# Reading a nanobody interface on a bacterial monooxygenase

The surface this nanobody covers is a patch of helices, a short loop and neighboring strands, mixing charged and nonpolar side chains. It belongs to a bacterial antibiotic biosynthesis monooxygenase.

Target sequence: MSQIAIIVEFQLEPGKQAQFEKLIRAHAERSLKEEKGCLRFEVLQAIDSDGSLIADCIWLTELYESAEAVKEHEDSPRMPILGEAIGSLVANKRLIKAAII

Starting nanobody: QVQLVESGGGLVQAGGSLRLACIASGRSISDFYVAWFRQAPGKEREFVAAISKYKGYTYYGESVKGRFTISRDNAKNTVYLQMNRLKPEDTAVYFCAALENPRFFPFKPGSFDFWGQGTQVTVSS

Predicted complex (target, then binder):
């Protein structure tokens, strides 16, 4: 059974990062605490090649023990609630799903 | 690639019932978070009900809660919408929609990737 990585890049609306961080950090914390199959959930501030912050750009890196663990995460009743809460804060998102090889 | 075809629409008197079916082909319906939306003439599409792809959690729009029931039959590759105690306000074209990767999404038409062509439901007074 392959472990599954999820990477999400968020581009946020200007001035919304503090509010977004509060919501997404709570989501990360609950995912790690409540889902045995969620092995890693990190909230990252994007930086450029010189280490300077790239404003309004937040990344998530997630690791799940299996495809089934991802399905359980995606089914969570918290997911549509979070989607409503962050919808006006996010200008764009990109999601990558990959198996560990 | 999944194709969705709705059926079961028609004309019914107020207080009556209908069961809509959303039949999937090309892919298993169990790969998707599935929702019903409806659109009355001159209005935007409205969320009706949804069923999650793994555990089958169900969600309902406020105007249909307690009257409509969404369910899934993986063996028939079909999602159903049982509509009871129908009202004239339920008159609309009903659409089945599917979402493969349900991450950070509200129950809005823009969240869903695949759509059926719709089935007309008309409730007479």
């Amino acid at each position: 059974m392959s472990q599954i990585a999820i990477i999400v890049e968020f581009q946020l609306e200007p001035g919304k990062q503090a509010q977004f961080e509060k919501l997404i950090r709570a989501h990360a914390e609950r995912s790690l605490k409540e889902e045995k199959g969620c092995l890693r959930f990190e909230v990252l501030q994007a930086i450029d090649s010189d280490g300077s912050l790239i404003a309004d750009c937040i990344w998530l890196t997630e690791l799940y023990e299996s495809a089934e663990a991802v399905k359980e995460h995606e089914d969570s009743p918290r997911m549509p609630i979070l989607g409503e809460a962050i919808g006006s804060l996010v200008a764009n998102k990109r999601l990558i799903k990959a198996a560990i090889i | 690639q999944v194709q969705l075809v709705e059926s079961g629409g028609g004309l019914v008197q107020a207080g009556g019932s209908l069961r809509l079916a959303c039949i999937a082909s090309g892919r298993s319906i169990s790969d998707f978070y599935v929702a019903w939306f409806r659109q009355a003439p001159g209005k935007e599409r409205e969320f009706v009900a949804a069923i999650s792809k793994y555990k089958g959690y169900t969600y309902y729009g406020e105007s249909v809660k307690g009257r409509f029931t969404i369910s899934r039959d993986n063996a028939k590759n079909t999602v159903y919408l049982q509509m009871n105690r129908l009202k004239p306000e339920d008159t609309a074209v009903y659409f089945c929609a599917a979402l493969e990767n349900p991450r950070f999404f509200p129950f809005k038409p823009g969240s869903f990737d695949f759509w059926g062509q719709g089935t007309q439901v008309t409730v007479s007074s």

Numbering runs sequentially along each chain, without an antibody numbering scheme. All structures and outcomes here are model predictions, and experiments could show something different. Each trial makes replacements in the binder's CDR loops and is compared with the parent sequence, the best design up to that point.

## Trial 1

What follows from changing Tyr54 to His in CDR2 and Pro106 to His in CDR3?

Prediction: The effect is negative. In the parent sequence, Tyr54 rests against target Lys71, Glu72 and Asp75, while Pro106 meets target Gly83 and Glu84. The variant cannot be placed reliably, so its contacts offer no explanation.

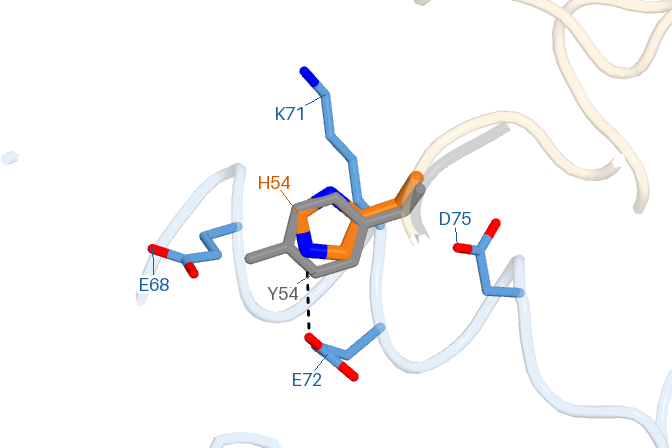
Tyr54 to His near target Lys71, Glu72 and Asp75, with the old side chain gray, the new one orange and target residues blue. Throughout, dashed lines are the polar contacts of just the one model drawn; a bond that most other predictions lack is treated as absent in the text.

## Trial 2

How does the binder fare with Ser52 to Gly in CDR2 and Pro106 to Gly in CDR3?

Prediction: The pair is predicted to destabilize the complex. Glycine lacks the hydroxyl with which Ser52 can hydrogen-bond to target Asp75, and it may loosen both loops. No dependable pose emerges to check this.

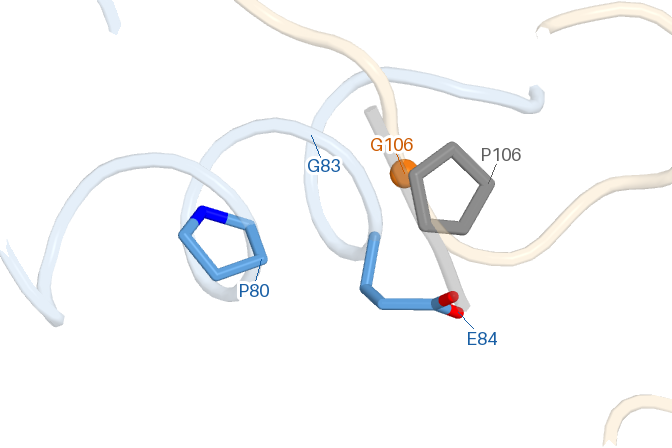
Pro106 to Gly beside target Pro80, Gly83 and Glu84.

## Trial 3

What if Ser52 to Gly comes with Pro106 to Lys?

Prediction: The effect is strongly negative. Lysine could in principle pair with target Glu84, but the binding arrangement is unresolved. Since Gly52 is shared with trial 2, the long lysine appears less suitable than glycine in this background.

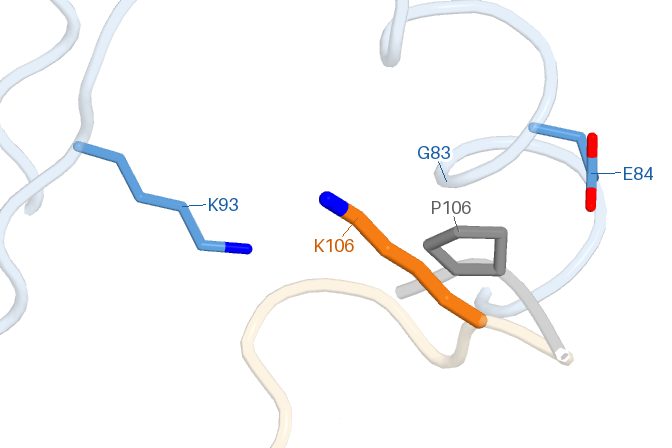
Pro106 to Lys, overlaid on the parent pose, near target Gly83, Glu84 and Lys93.

## Trial 4

What comes of Tyr59 to Phe in CDR2 together with Pro106 to Ser?

Prediction: These replacements are predicted to stabilize the complex greatly. Phe59 keeps contact with target Pro80 and adds Pro77, both natural partners for an aromatic ring. Ser106 stays against target Glu84 but leaves Gly83, and may relax the CDR3 backbone. Neither replacement is tested alone, and both enter the parent sequence.

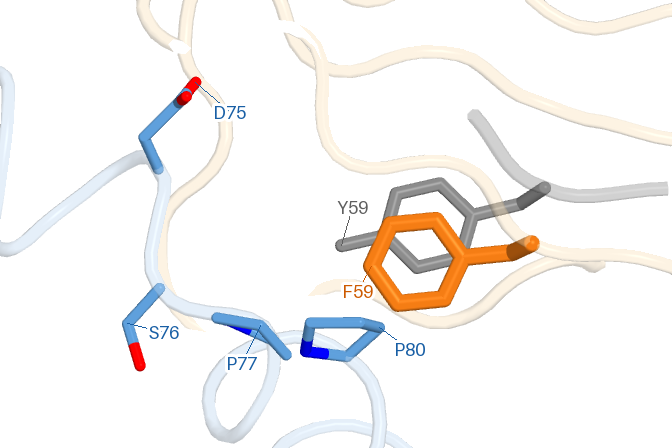
Tyr59 to Phe beside target Pro77 and Pro80.

## Trial 5

How do Pro102 to Ala and Phe105 to Leu, both in CDR3, affect binding?

Prediction: The effect is large and negative. Pro102 only grazes target Glu74 and Met79, whereas Phe105 lies against Met79 and Pro80. The variant's pose is uncertain, but losing both a backbone constraint and a broad ring could be costly.

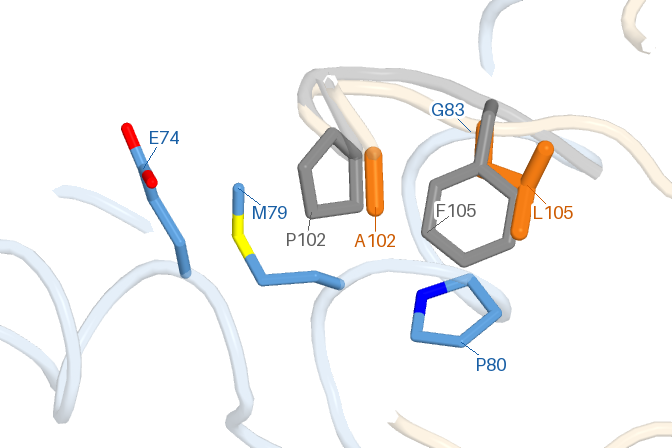
Phe105 to Leu and Pro102 to Ala near target Glu74, Met79 and Pro80.

## Trial 6

What happens with Arg103 to Lys and Phe107 to Arg in CDR3?

Prediction: The complex is predicted to be strongly destabilized. Lys103 keeps the salt bridge to target Glu62 and hydrogen-bonds to His73, but loses arginine's packing against Ile6, Glu74 and Leu95. Arg107 trades target Pro80 for a salt bridge with Glu84.

The binder also shifts: its Ser52 and Lys53 lose hydrogen bonds to target Asp75, and its Tyr54 leaves target Glu72. A new charge pair apparently cannot repay these losses.

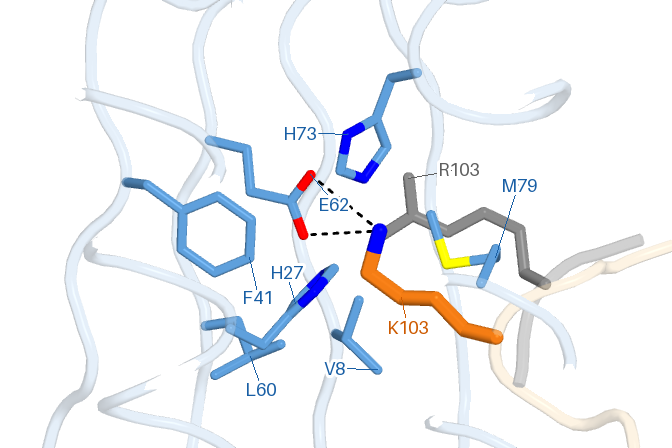
Arg103 to Lys among target Leu60, Glu62, His73 and Met79.

## Trial 7

What is the effect of Tyr57 to Gly in CDR2 with Phe107 to Tyr?

Prediction: It is strongly negative. Glycine removes the ring that covers target Asp75 and Pro77, while tyrosine adds a hydroxyl to the ring that meets Pro80. With no trustworthy pose, the cause stays open.

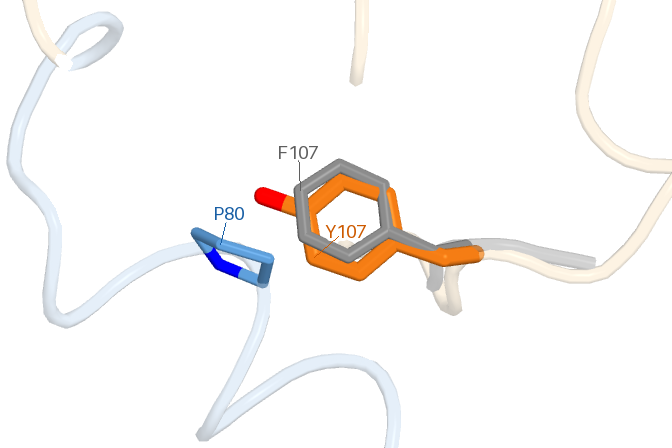
Phe107 to Tyr, overlaid on the parent pose, beside target Pro80.

## Trial 8

How does Arg103 to Lys fare alongside Phe107 to Pro?

Prediction: A large destabilization is expected. Lysine retains the charge that faces target Glu62, but proline removes the aromatic partner of Pro80 and constrains the backbone. The variant has no reliable placement, so either could be responsible.

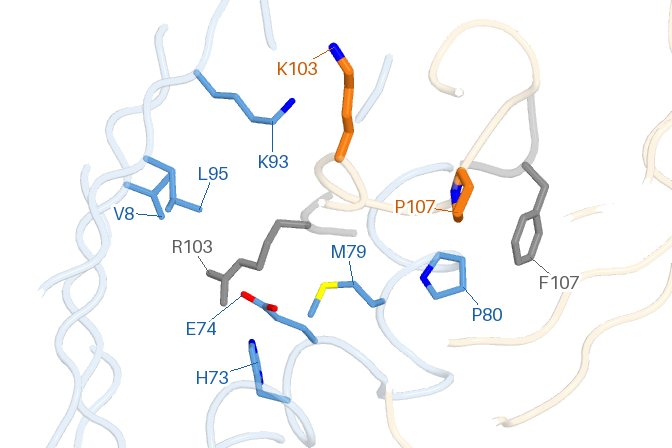
Arg103 to Lys and Phe107 to Pro, overlaid on the parent pose, near target Glu74, Pro80 and Leu95.

## Trial 9

What results from Tyr33 to Gly in CDR1 and Pro102 to Asp in CDR3?

Prediction: The effect is strongly negative. The original contacts are faint, Tyr33 with target Pro80 and Pro102 with Glu74 and Met79, and the new ones are unresolved. Both original residues may help shape the loops, and aspartate might also repel Glu74.

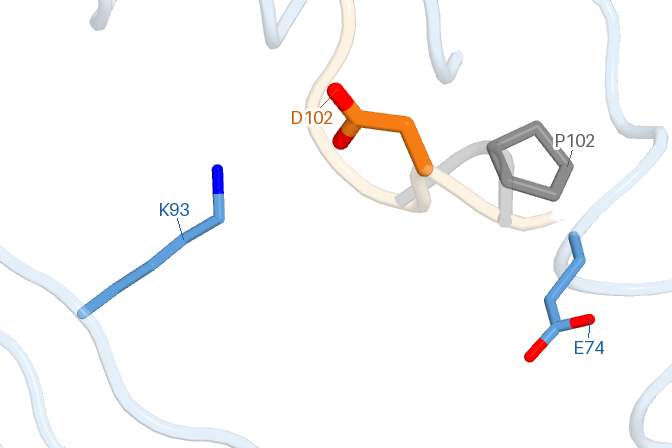
Pro102 to Asp near target Glu74 and Lys93.

## Trial 10

What does swapping CDR2 neighbors, Tyr54 to Lys and Lys55 to Tyr, do?

Prediction: The swap is predicted to destabilize the complex severely. In the parent sequence, Tyr54 spans target Lys71, Glu72 and Asp75 and hydrogen-bonds to Glu68, while Lys55 forms a salt bridge with Glu72. No clear pose remains, suggesting that ring and charge each need their own place.

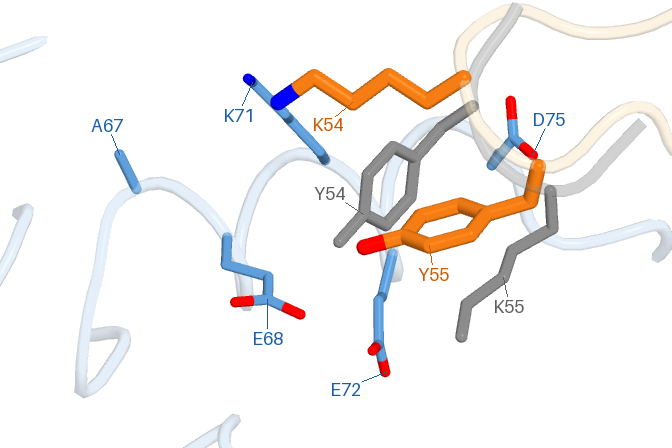
Tyr54 to Lys and Lys55 to Tyr, overlaid on the parent pose, near target Glu68, Lys71, Glu72 and Asp75.

## Trial 11

What follows from Asn101 to Asp and Arg103 to Asn in CDR3?

Prediction: The effect is positive. Asn103 gives up the salt bridge to target Glu62 and contact with Ile6, but stays against Glu74 and Leu95. It hydrogen-bonds to Glu74 and, through the backbone, to Lys93. Binder Lys53 gains a salt bridge with target Glu74, and binder Pro102 settles against that residue.

Asn101 has no steady target contact, whereas Asp101 sits near the like charge of target Glu74, which does not explain a gain. A closer fit around the compact Asn103 may outweigh that repulsion. Both replacements are carried forward.

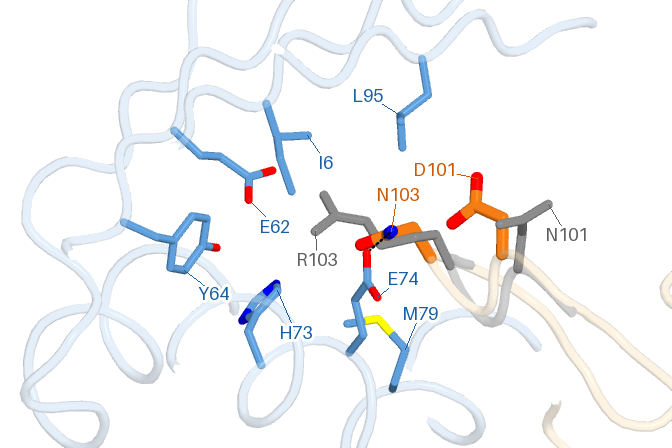
Arg103 to Asn and Asn101 to Asp near target Glu62, Glu74 and Leu95.

## Trial 12

How does the complex respond to Asn103 to Glu and Lys108 to Asn in CDR3?

Prediction: The effect is large and negative. Glu103 exchanges a hydrogen bond with target Glu74 for one with His73 and brings its negative charge close to Glu62. Asn108 loses lysine's salt bridge to target Glu84. Both look electrostatically unfavorable, even though binder Phe104 gains contact with target His27.

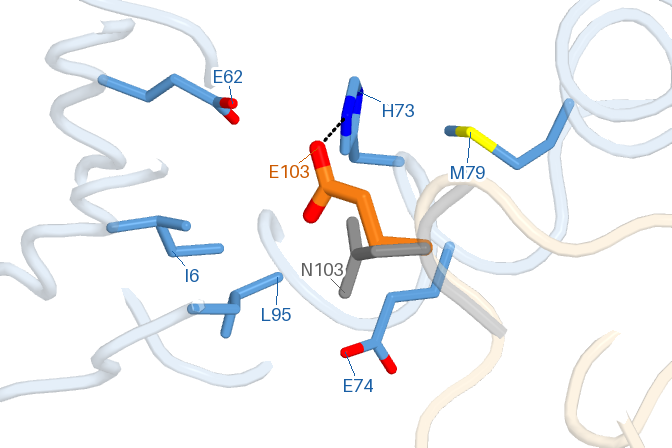
Asn103 to Glu near target Glu62, His73 and Glu74.

## Trial 13

What comes of Lys53 to Ser and Phe59 to Tyr in CDR2?

Prediction: The pair is predicted to stabilize the complex. Ser53 loses the salt bridge to target Glu74, but adds a side-chain hydrogen bond to Asp75 while keeping its backbone one. The restored Tyr59 holds target Pro80 and releases Pro77.

Binder Tyr33 now leans on target Asp75 and hydrogen-bonds to the backbone of Glu74. A richer network around Asp75 plausibly explains the gain, and both replacements join the parent sequence.

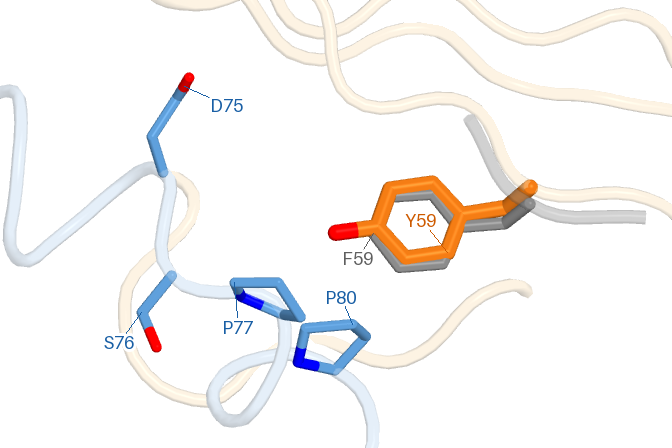
Phe59 to Tyr beside target Pro77 and Pro80.

## Trial 14

What happens with Pro102 to Glu and Phe104 to Met in CDR3?

Prediction: The effect is strongly negative. Phe104 fills a largely hydrophobic pocket lined by target Val8, Phe10, Ile24, His27, Leu60, Leu82, Ile86 and Lys93. Flexible methionine may fill it less well, and Glu102 would put an acid where proline meets target Glu74. The pose is too uncertain to confirm either idea.

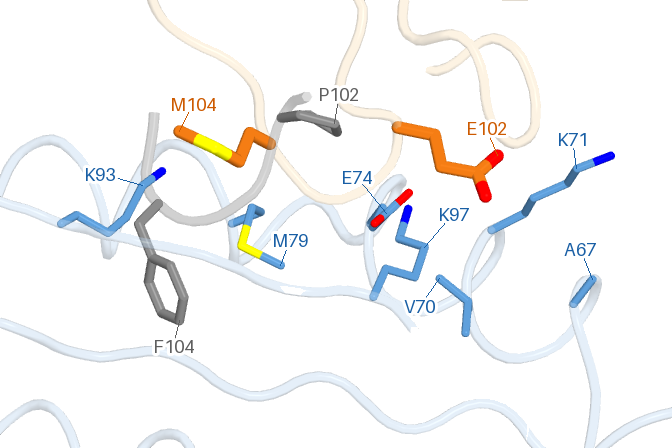
Phe104 to Met and Pro102 to Glu, overlaid on the parent pose, near target Glu74, Met79 and Lys93.

## Trial 15

What is the effect of restoring two starting residues, Asp101 to Asn and Ser106 to Pro?

Prediction: The complex is predicted to be greatly destabilized. Asn101 removes the like-charge pairing with target Glu74 and brushes Lys97, and Pro106 regains target Gly83. Binder Phe104 also reaches target Met79.

However, binder Tyr33 loses its backbone partner at target Glu74 and its packing against Asp75, and binder Lys55 loses its salt bridge to Glu72. These CDR3 positions seem to influence how the other loops sit.

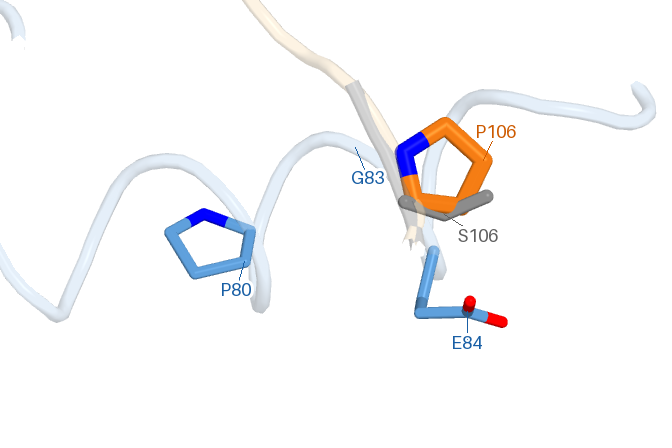
Ser106 to Pro beside target Pro80, Gly83 and Glu84.

## Trial 16

How do Tyr54 to Thr and Pro102 to Ser affect the complex?

Prediction: Their effect is strongly negative. Thr54 keeps target Asp75 but no longer reaches Lys71 or Glu72. Ser102 trades packing against target Glu74 for a hydrogen bond to its backbone. Binder Tyr57 leaves target Asp75, and binder Tyr33 loses a hydrogen bond to its backbone, so reduced coverage is a likely cause.

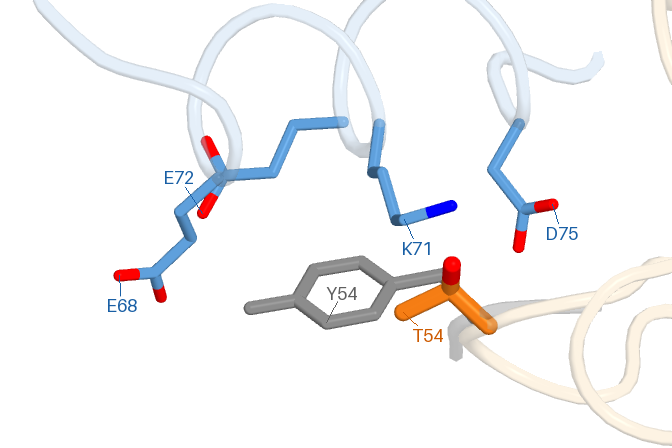
Tyr54 to Thr near target Lys71, Glu72 and Asp75.

## Trial 17

What results from Leu99 to Pro and Pro102 to Gly in CDR3?

Prediction: A large destabilization is expected. Position 99 has no steady target contact before or after, and Gly102 only skims target Glu74, Leu95 and Lys97. Binder Phe105 loses target Pro80, although binder Asp31 gains a salt bridge with Lys71. Moving the proline may reshape the loop.

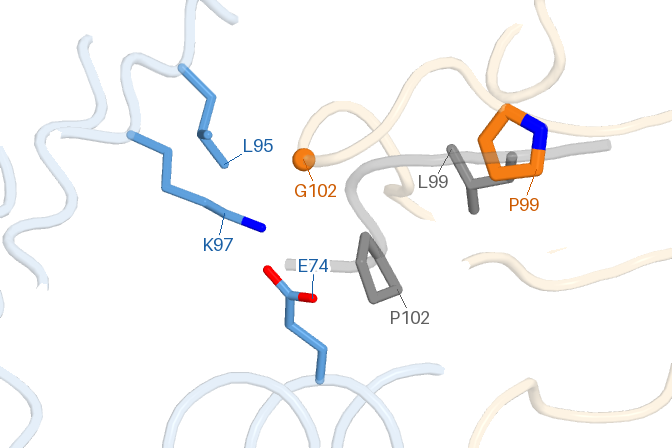
Pro102 to Gly and Leu99 to Pro, with the old binder overlaid on the new pose, near target Glu74, Leu95 and Lys97.

## Trial 18

How does the binder fare with Tyr54 to His and Phe107 to Leu?

Prediction: The effect is negative. His54 keeps tyrosine's contacts and adds a hydrogen bond to target Glu68, and Leu107 still meets Pro80. Binder Asp101 even gains a salt bridge with target Lys97. The cost may lie at binder Tyr33, which loses its hold on target Glu74 and Asp75.

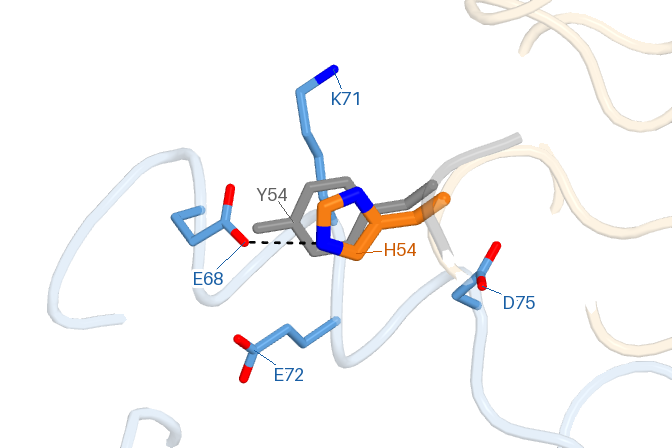
Tyr54 to His near target Glu68, Lys71, Glu72 and Asp75.

## What this target wants from a binder

The best design comes from trial 13 and is predicted to bind far better than the start, with a confidently modelled interface. Its net replacements are Lys53 to Ser, Asn101 to Asp, Arg103 to Asn and Pro106 to Ser.

Final nanobody: QVQLVESGGGLVQAGGSLRLACIASGRSISDFYVAWFRQAPGKEREFVAAISSYKGYTYYGESVKGRFTISRDNAKNTVYLQMNRLKPEDTAVYFCAALEDPNFFSFKPGSFDFWGQGTQVTVSS

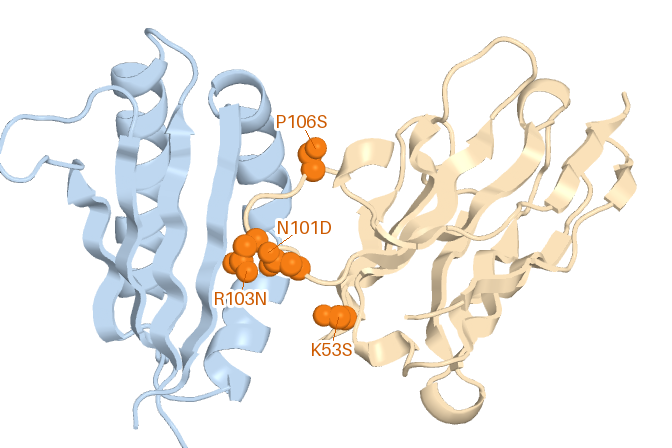
The whole final complex, with the target pale blue, the binder pale orange and side chains that differ from the start as orange spheres.

Because replacements come in pairs, individual preferences remain inferences. The predictions favor surrounding target Asp75 with hydrogen bonds, from serines at binder positions 52 and 53 and the backbone of positions 53 to 55, backed by tyrosines at 33, 54 and 57. They favor phenylalanine at binder position 104 for the hydrophobic pocket, and aromatic rings at 59, 105 and 107 around target Pro80. Binder lysines at 55 and 108 suit target Glu72 and Glu84.

Within CDR3, the favored combination is Asp101, Pro102, a compact neutral Asn103 and a small Ser106. The predictions argue against replacing binder Pro102, placing an acid near target Glu62, stripping away aromatic rings, or adding a salt bridge at the expense of the network around target Asp75.